The target is a β-hydroxyacyl-ACP dehydratase from Actinomycetes, or possibly one domain of it. Its site combines a patch of short helices and loops with the exposed edge of a β-strand.

Target sequence: MNRGYAHLLALLPVRHPMVLVDRITALDPGHAIETAKAVTGGEPCYGGLAAGLPEDRYAYPRSLVLESFGQSAALLWLDGRSNGDDDDAVPMVGKLRDCRFAGAAFPGDVIRHFVRLDRVAEDNAFLSGESRVGDRVLLTVGTLIAVARPASVVRSG

Starting minibinder, 85 residues: GKEADIQILINLVTLALETGNDEFIPAAFDALIIELAPAKNSDDEDDDVVVIDIDDFKIKDEQIKYLDENFPKDQADRVKKVTGL

This is the structural model for those sequences.
Amino acid sequence: MNRGYAHLLALLPVRHPMVLVDRITALDPGHAIETAKAVTGGEPCYGGLAAGLPEDRYAYPRSLVLESFGQSAALLWLDGRSNGDDDDAVPMVGKLRDCRFAGAAFPGDVIRHFVRLDRVAEDNAFLSGESRVGDRVLLTVGTLIAVARPASVVRSG
Amino acid sequence: GKEADIQILINLVTLALETGNDEFIPAAFDALIIELAPAKNSDDEDDDVVVIDIDDFKIKDEQIKYLDENFPKDQADRVKKVTGL
């Protein structure tokens, strides 16, 4: 099932300019999600970079690829919870294991995230998956453990 | 590489501080902290593969030290406040 951008924004506990998922492209509720993140030259992370650097200096940072993957994982888990009484809870990354980075994405690329929900135990969700640009694997995540937290704990202020 | 990514992420944290957006600051800092996580060697992987386990990078004293060493005091203090360090 394909969910629109308004739904995506309503679920994610992050706000612009750190909303790093543009589209849900496939969703098997409670099991798996595919998302897309377009990398653009207008991204805040590119602010302050001089023109004329070697091309590899414009690679999208690997931790932002991982953050985008994590937001995709959050969408999968929160979509499955939206039918319950846990509207105030938000996922936070508790642990990451066996995260493997390869290659790079650049402005003009579309990163696709493929995330599986492997199991849920109490307030913990165990997720895994990969991120790609076309056929190139950028990231594999062996284990992401998400922990549900009250929204007041996540928000600052 | 890793050092180029770190500089981009320091700039992103600085931008977040300049906007005063309390939600942006923790998100930008989280990305920087993930990039700072120690890499693990892999016996069977290419030179181009970086492996991390983030549990080893949760030490608050290391995060505080990094902020104090790499940001002006007022900015480091602001990040600590909004992230709970």

At the start, helices 1 and 2 of the binder lie against the patch around target Met18, Pro44 and Pro61 to Leu64, while its strand pairs with target Leu96 to Phe101. This design is the first lead. All structures and outcomes here are predictions from a structural model, plausible but untested by experiment.

The mutant bearing Glu35Asp and Asp55Pro is predicted to bind less well than the current lead. In helix 2, Glu35 forms a salt bridge with target Arg62 and a hydrogen bond to the backbone of target Ser63. Asp55, in the strand, only grazes target Lys95 and Arg97. The mutant cannot be placed reliably on the target. A shorter aspartate may fall short of its partners, or proline may distort the strand. Neither edit is kept.

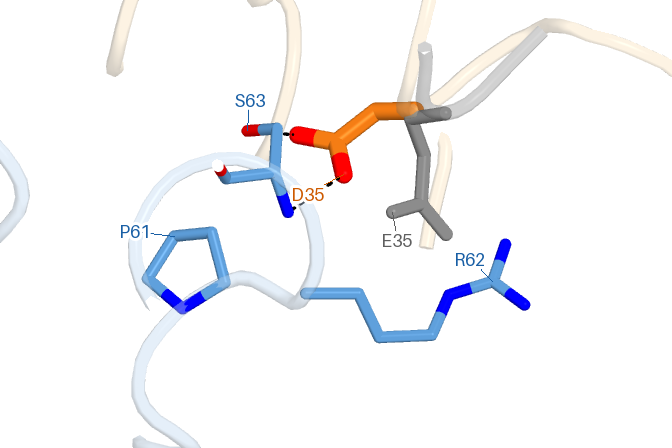
Glu35Asp is shown with the old side chain in gray, the new one in orange, and target Pro61, Arg62 and Ser63 in blue. These views use one predicted model apiece and draw its polar contacts as dashes; only those that persist from model to model count as bonds in the text.

With Leu12Gln and Glu35Trp in the binder, predicted affinity falls. Leu12 in helix 1 rests against target Met18, Pro44 and Leu64, a nonpolar surface that probably suits glutamine poorly. Tryptophan at position 35 cannot replace the salt bridge to target Arg62. The modelled binding mode is too uncertain to show new contacts, and both edits are dropped.

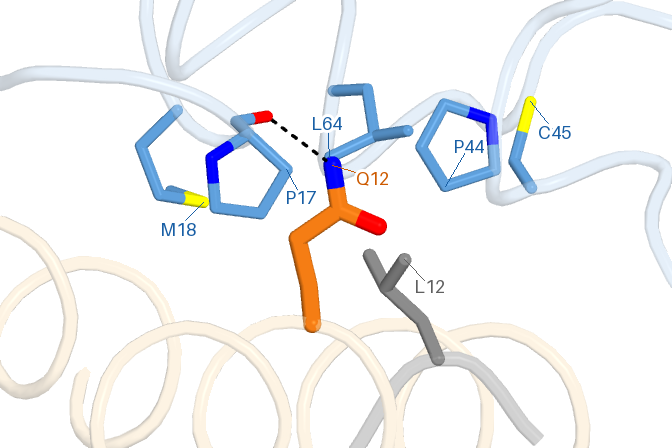
Leu12Gln is shown with target Met18, Pro44 and Leu64.

The Asp22Ser and Asp53Asn mutant looks, in the model, like a worse binder than the current lead. Asp22 in helix 2 has no stable target contact, whereas Asp53 in the strand lies against target Arg97 and hydrogen-bonds to the backbone of target Asp98. Losing negative charge near arginine may matter, but without a dependable mutant complex the cause remains open. The lead stands.

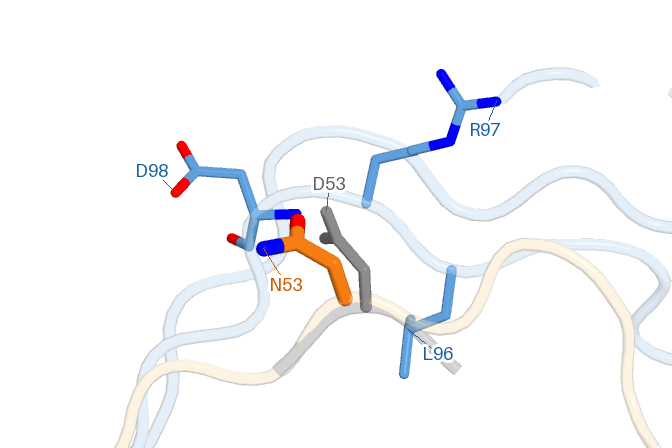
Asp53Asn is shown with target Leu96, Arg97 and Asp98.

Modelled against the target, Val51Arg with Asp56Phe gives a large gain in affinity. Like valine, Arg51 in the strand contacts target Arg100, and it adds a salt bridge to target Asp98 that may offset the repulsion between the arginines. Just past the strand, Asp56 has no stable partner, but Phe56 settles against target Val93, Gly94 and Leu96 and forms a backbone hydrogen bond with that glycine. This appears to extend the strand pairing while burying nonpolar surface. Binder Phe57 also reaches target Val147. The contributions of the two edits cannot be separated, and both are carried forward.

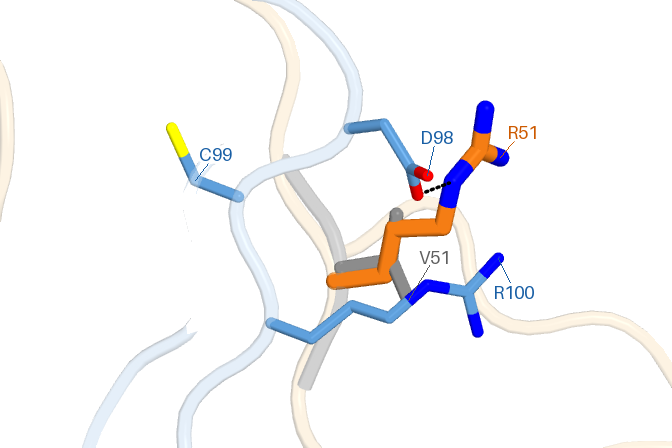
Val51Arg is shown with target Asp98, Cys99 and Arg100.

Against the current lead, the computed effect of Asp30Gln on binding is flat. Asp30 in helix 2 sits near the similarly charged target Glu67. Glutamine hydrogen-bonds to that residue and touches target Val93. The local chemistry looks more favorable, but binder Asp53 loses contact with target Arg97, which may offset it. The edit is not kept.

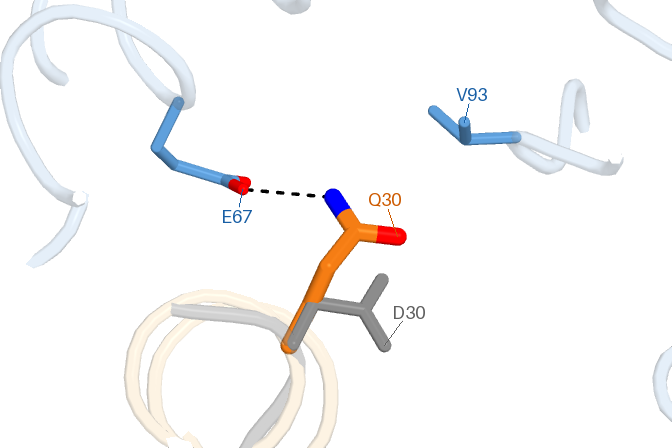
Asp30Gln is shown with target Glu67 and Val93.

The predicted binding outcome for Phe24Asp, relative to the current lead, is a gain. Phe24 in helix 2 covers target Pro17 and Met18. Aspartate retains the methionine contact and hydrogen-bonds to the backbone of target Arg15. Binder Asn21 also engages target Pro13 and Arg15, although binder Glu35 loses its salt bridge. A small polar side chain seems to suit the exposed backbone of this loop, and Asp24 joins the lead.

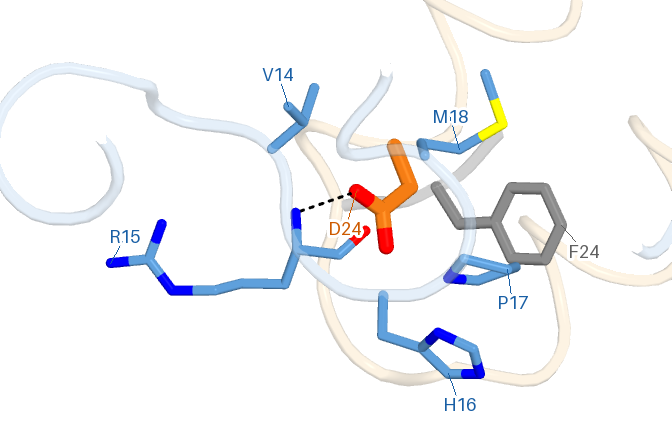
Phe24Asp is shown with the target loop from Val14 to Met18.

The mutant bearing Glu23Asp and Val82Ile is predicted to bind about as well as the current lead. In helix 2, position 23 stays on target Pro13 and trades contact with target Val154 for a salt bridge to target Arg155. In helix 4, Val82 only brushes target Val154, whereas isoleucine rests on target Arg155. Binder Phe57 meanwhile leaves target Val147, so gains and losses may cancel. Neither edit is retained.

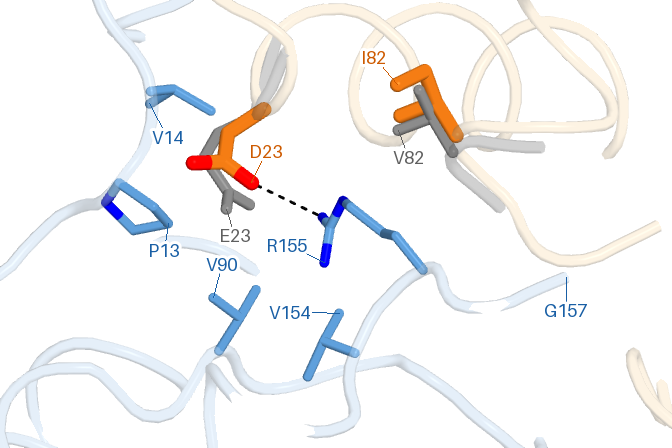
Glu23Asp and Val82Ile are shown with target Pro13, Val154 and Arg155.

When Leu12Met and Ile54Ala enter the binder, computed affinity falls. Met12 keeps target Leu64 but exchanges target Met18 for Cys45. In the strand, Ala54 preserves both the backbone hydrogen bond and the contact with target Leu96, but binder Phe56 no longer touches that leucine. Thinner nonpolar cover there could explain the loss, though either edit may be responsible. The lead is unchanged.

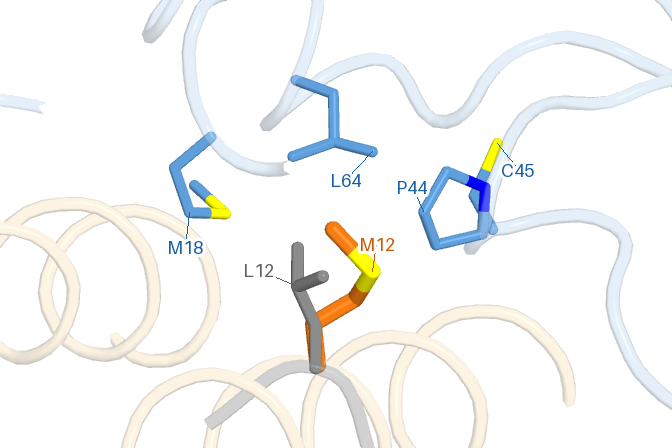
Leu12Met is shown with target Met18, Pro44, Cys45 and Leu64.

In the model, the Asp24Asn mutant looks like neither a better nor a worse binder than the current lead. Asparagine keeps the contacts with target Arg15 and Met18 and adds a hydrogen bond to the backbone of target His16, while binder Asn21 loses its bond to target Pro13. The negative charge at position 24 thus appears dispensable. The lead keeps aspartate.

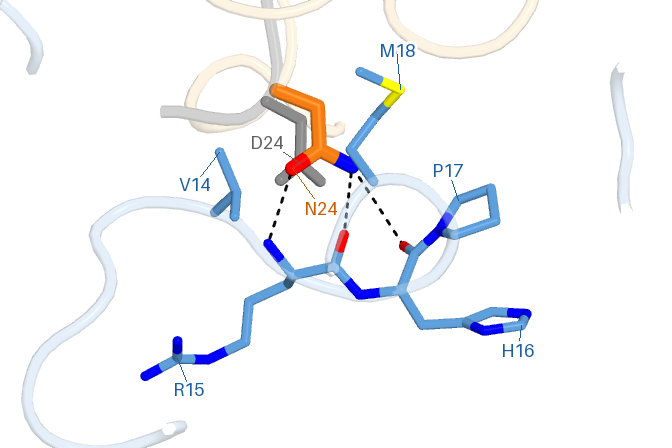
Asp24Asn is shown with target Arg15, His16 and Met18.

Modelled against the target, Phe57Glu gives essentially no change in affinity. Phe57, in the loop after the strand, lies against target Gly94 and Val147, while glutamate only skims target Gly94 and Arg149. The ring's contacts apparently contribute little. The edit is not adopted.

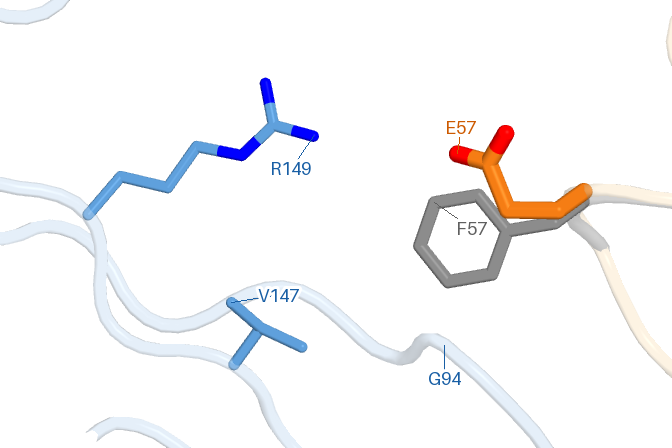
Phe57Glu is shown with target Gly94, Val147 and Arg149.

Against the current lead, the computed effect of Ile54Trp on binding is strongly negative. Tryptophan retains isoleucine's backbone bond and contact with target Leu96, so its own contacts do not explain the loss. Elsewhere, binder Ile34 parts from target Leu96 and binder Asp5 from target Pro61. The bulky indole may disturb how the helices and strand sit together on the target. Ile54 stays.

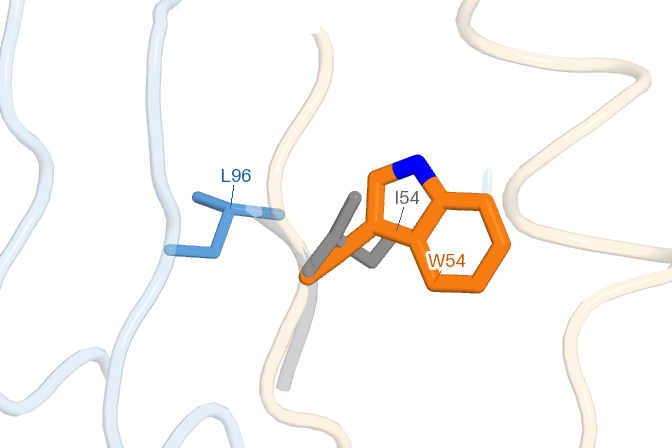
Ile54Trp is shown with target Leu96.

The predicted binding outcome for Ala27Leu, compared with the current lead, is a loss. Ala27 in helix 2 touches target Met18. Leucine also reaches target Val14 and Gln71, but binder Ala31 no longer rests against target Ser63. The larger side chain may prop the helix away from the surface, outweighing its added contacts. Alanine is retained.

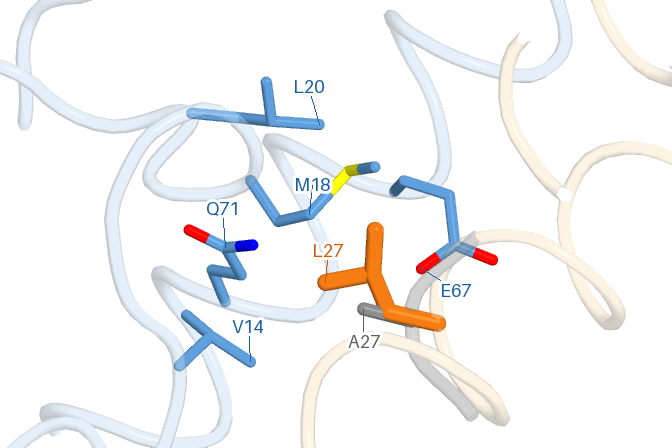
Ala27Leu is shown with target Val14, Met18 and Gln71.

The mutant bearing Ile34Leu and Asp53Arg is predicted to bind far less well than the current lead. Ile34 in helix 2 spans target Ser63, Leu66 and Leu96, and leucine loses the serine. Arg53 gives up the hydrogen bond to the backbone of target Asp98 and brings positive charge beside target Arg97. Binder Glu35 also loses its bond to the backbone of target Ser63, and binder Phe56 leaves target Leu96. Repulsion and altered helix packing are both plausible causes. Both edits are dropped.

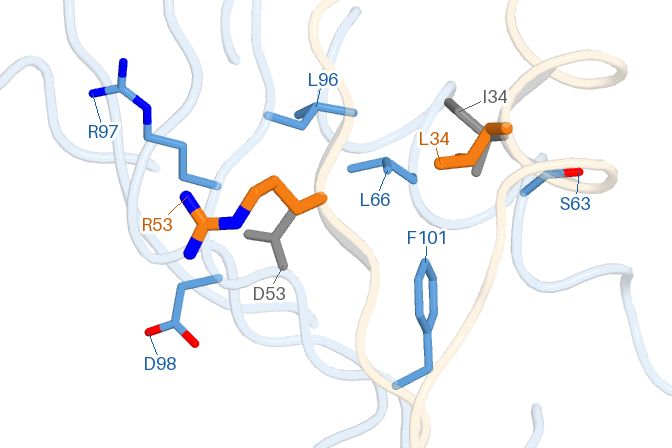
Ile34Leu and Asp53Arg are shown with target Ser63, Leu66, Leu96, Arg97 and Asp98.

With Ala4Glu in the binder, predicted affinity holds. Ala4 in helix 1 scarcely reaches target Arg57. Glutamate lies against it but forms no salt bridge, and this probably peripheral contact seems to add little. The lead stands.

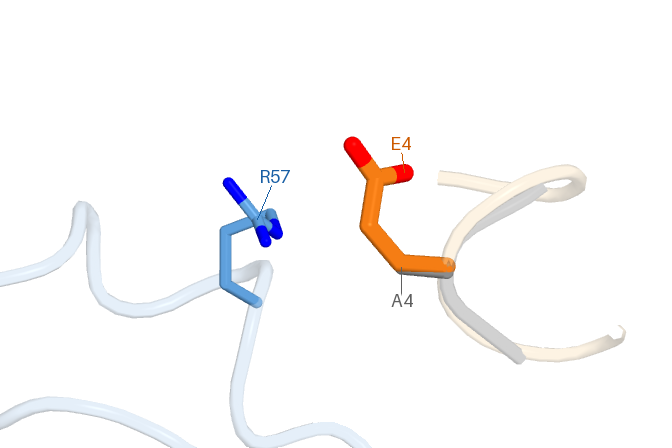
Ala4Glu is shown with target Arg57.

The Asp24Asn and Pro38Ile mutant looks, as modelled, like a better binder than the current lead. Asn24 again adds a hydrogen bond to the backbone of target His16. Pro38, late in helix 2, has no stable target contact, whereas isoleucine fits against target Arg62, Ser63 and Phe101, linking the helical patch to the strand. Because Asp24Asn alone is neutral in the same lead, Pro38Ile probably supplies the gain, although the two may cooperate. Both are carried forward.

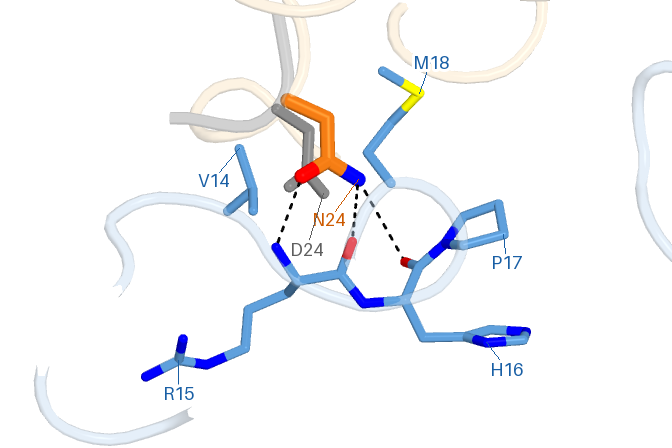
Asp24Asn is shown beside the target loop from Val14 to Met18.

Modelled against the target, Val49Arg leaves affinity about the same. Val49, in the loop before the strand, makes only glancing contact with target Arg100, Phe101 and Ala102. Arginine rests on the alanine but gains no charged partner, consistent with a tolerant position at the rim. The edit is not kept.

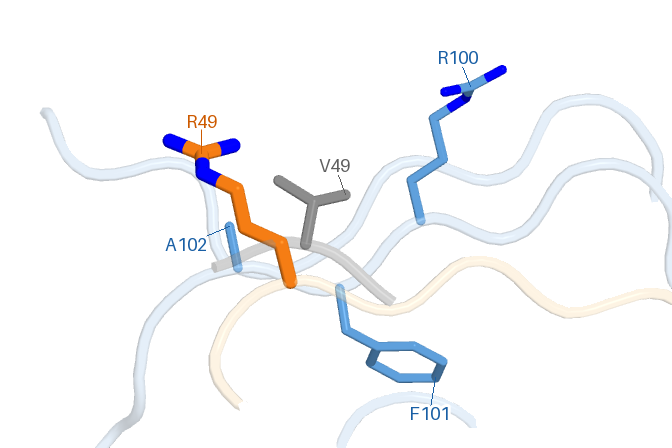
Val49Arg is shown with target Arg100, Phe101 and Ala102.

The best design of the series carries Phe24Asn, Pro38Ile, Val51Arg and Asp56Phe relative to the start. It is predicted to bind far better than the starting design, and its interface is modelled with confidence.

Its sequence: GKEADIQILINLVTLALETGNDENIPAAFDALIIELAIAKNSDDEDDDVVRIDIDFFKIKDEQIKYLDENFPKDQADRVKKVTGL

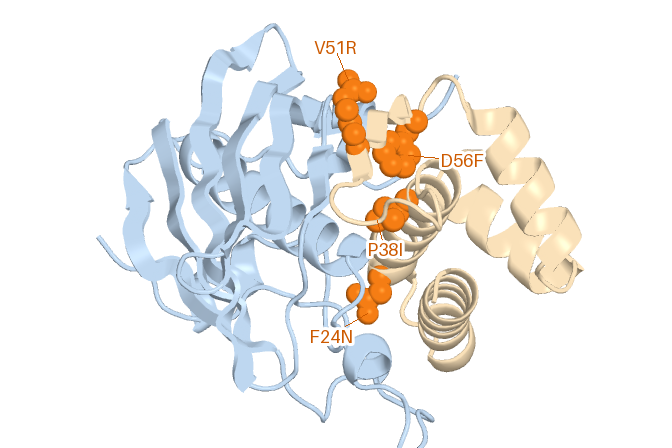
The whole final complex is shown with the target in pale blue, the binder in pale orange, and side chains that differ from the start as orange spheres.

The predictions favor a binder that pairs its backbone with the target strand from Gly94 to Phe101 while laying helices across the adjacent patch. Along the binder strand, they favor a medium-sized aliphatic residue at 54 against target Leu96, and the combination of Arg51 beside target Asp98 with Phe56 over target Val93 and Leu96. In helix 1, the nonpolar Ile8, Leu9, Leu12 and Leu15 cover target Pro44, Cys45, Pro61 and Leu64. Helix 2 does best with a small hydrogen-bonding residue at 24, alanine at 27 and isoleucine at 38 reaching target Phe101, with binder Ile34 and Glu35 retained against target Ser63.

The predictions disfavor added bulk at binder positions 27 and 54. Less certainly, because these edits come in pairs, they disfavor replacing binder Leu12, Ile34, Glu35 or Asp53, particularly where this puts positive charge beside target Arg97. The edits tried at binder positions 4, 23, 30, 49, 57 and 82 make little difference to predicted binding, even when they add a hydrogen bond or salt bridge.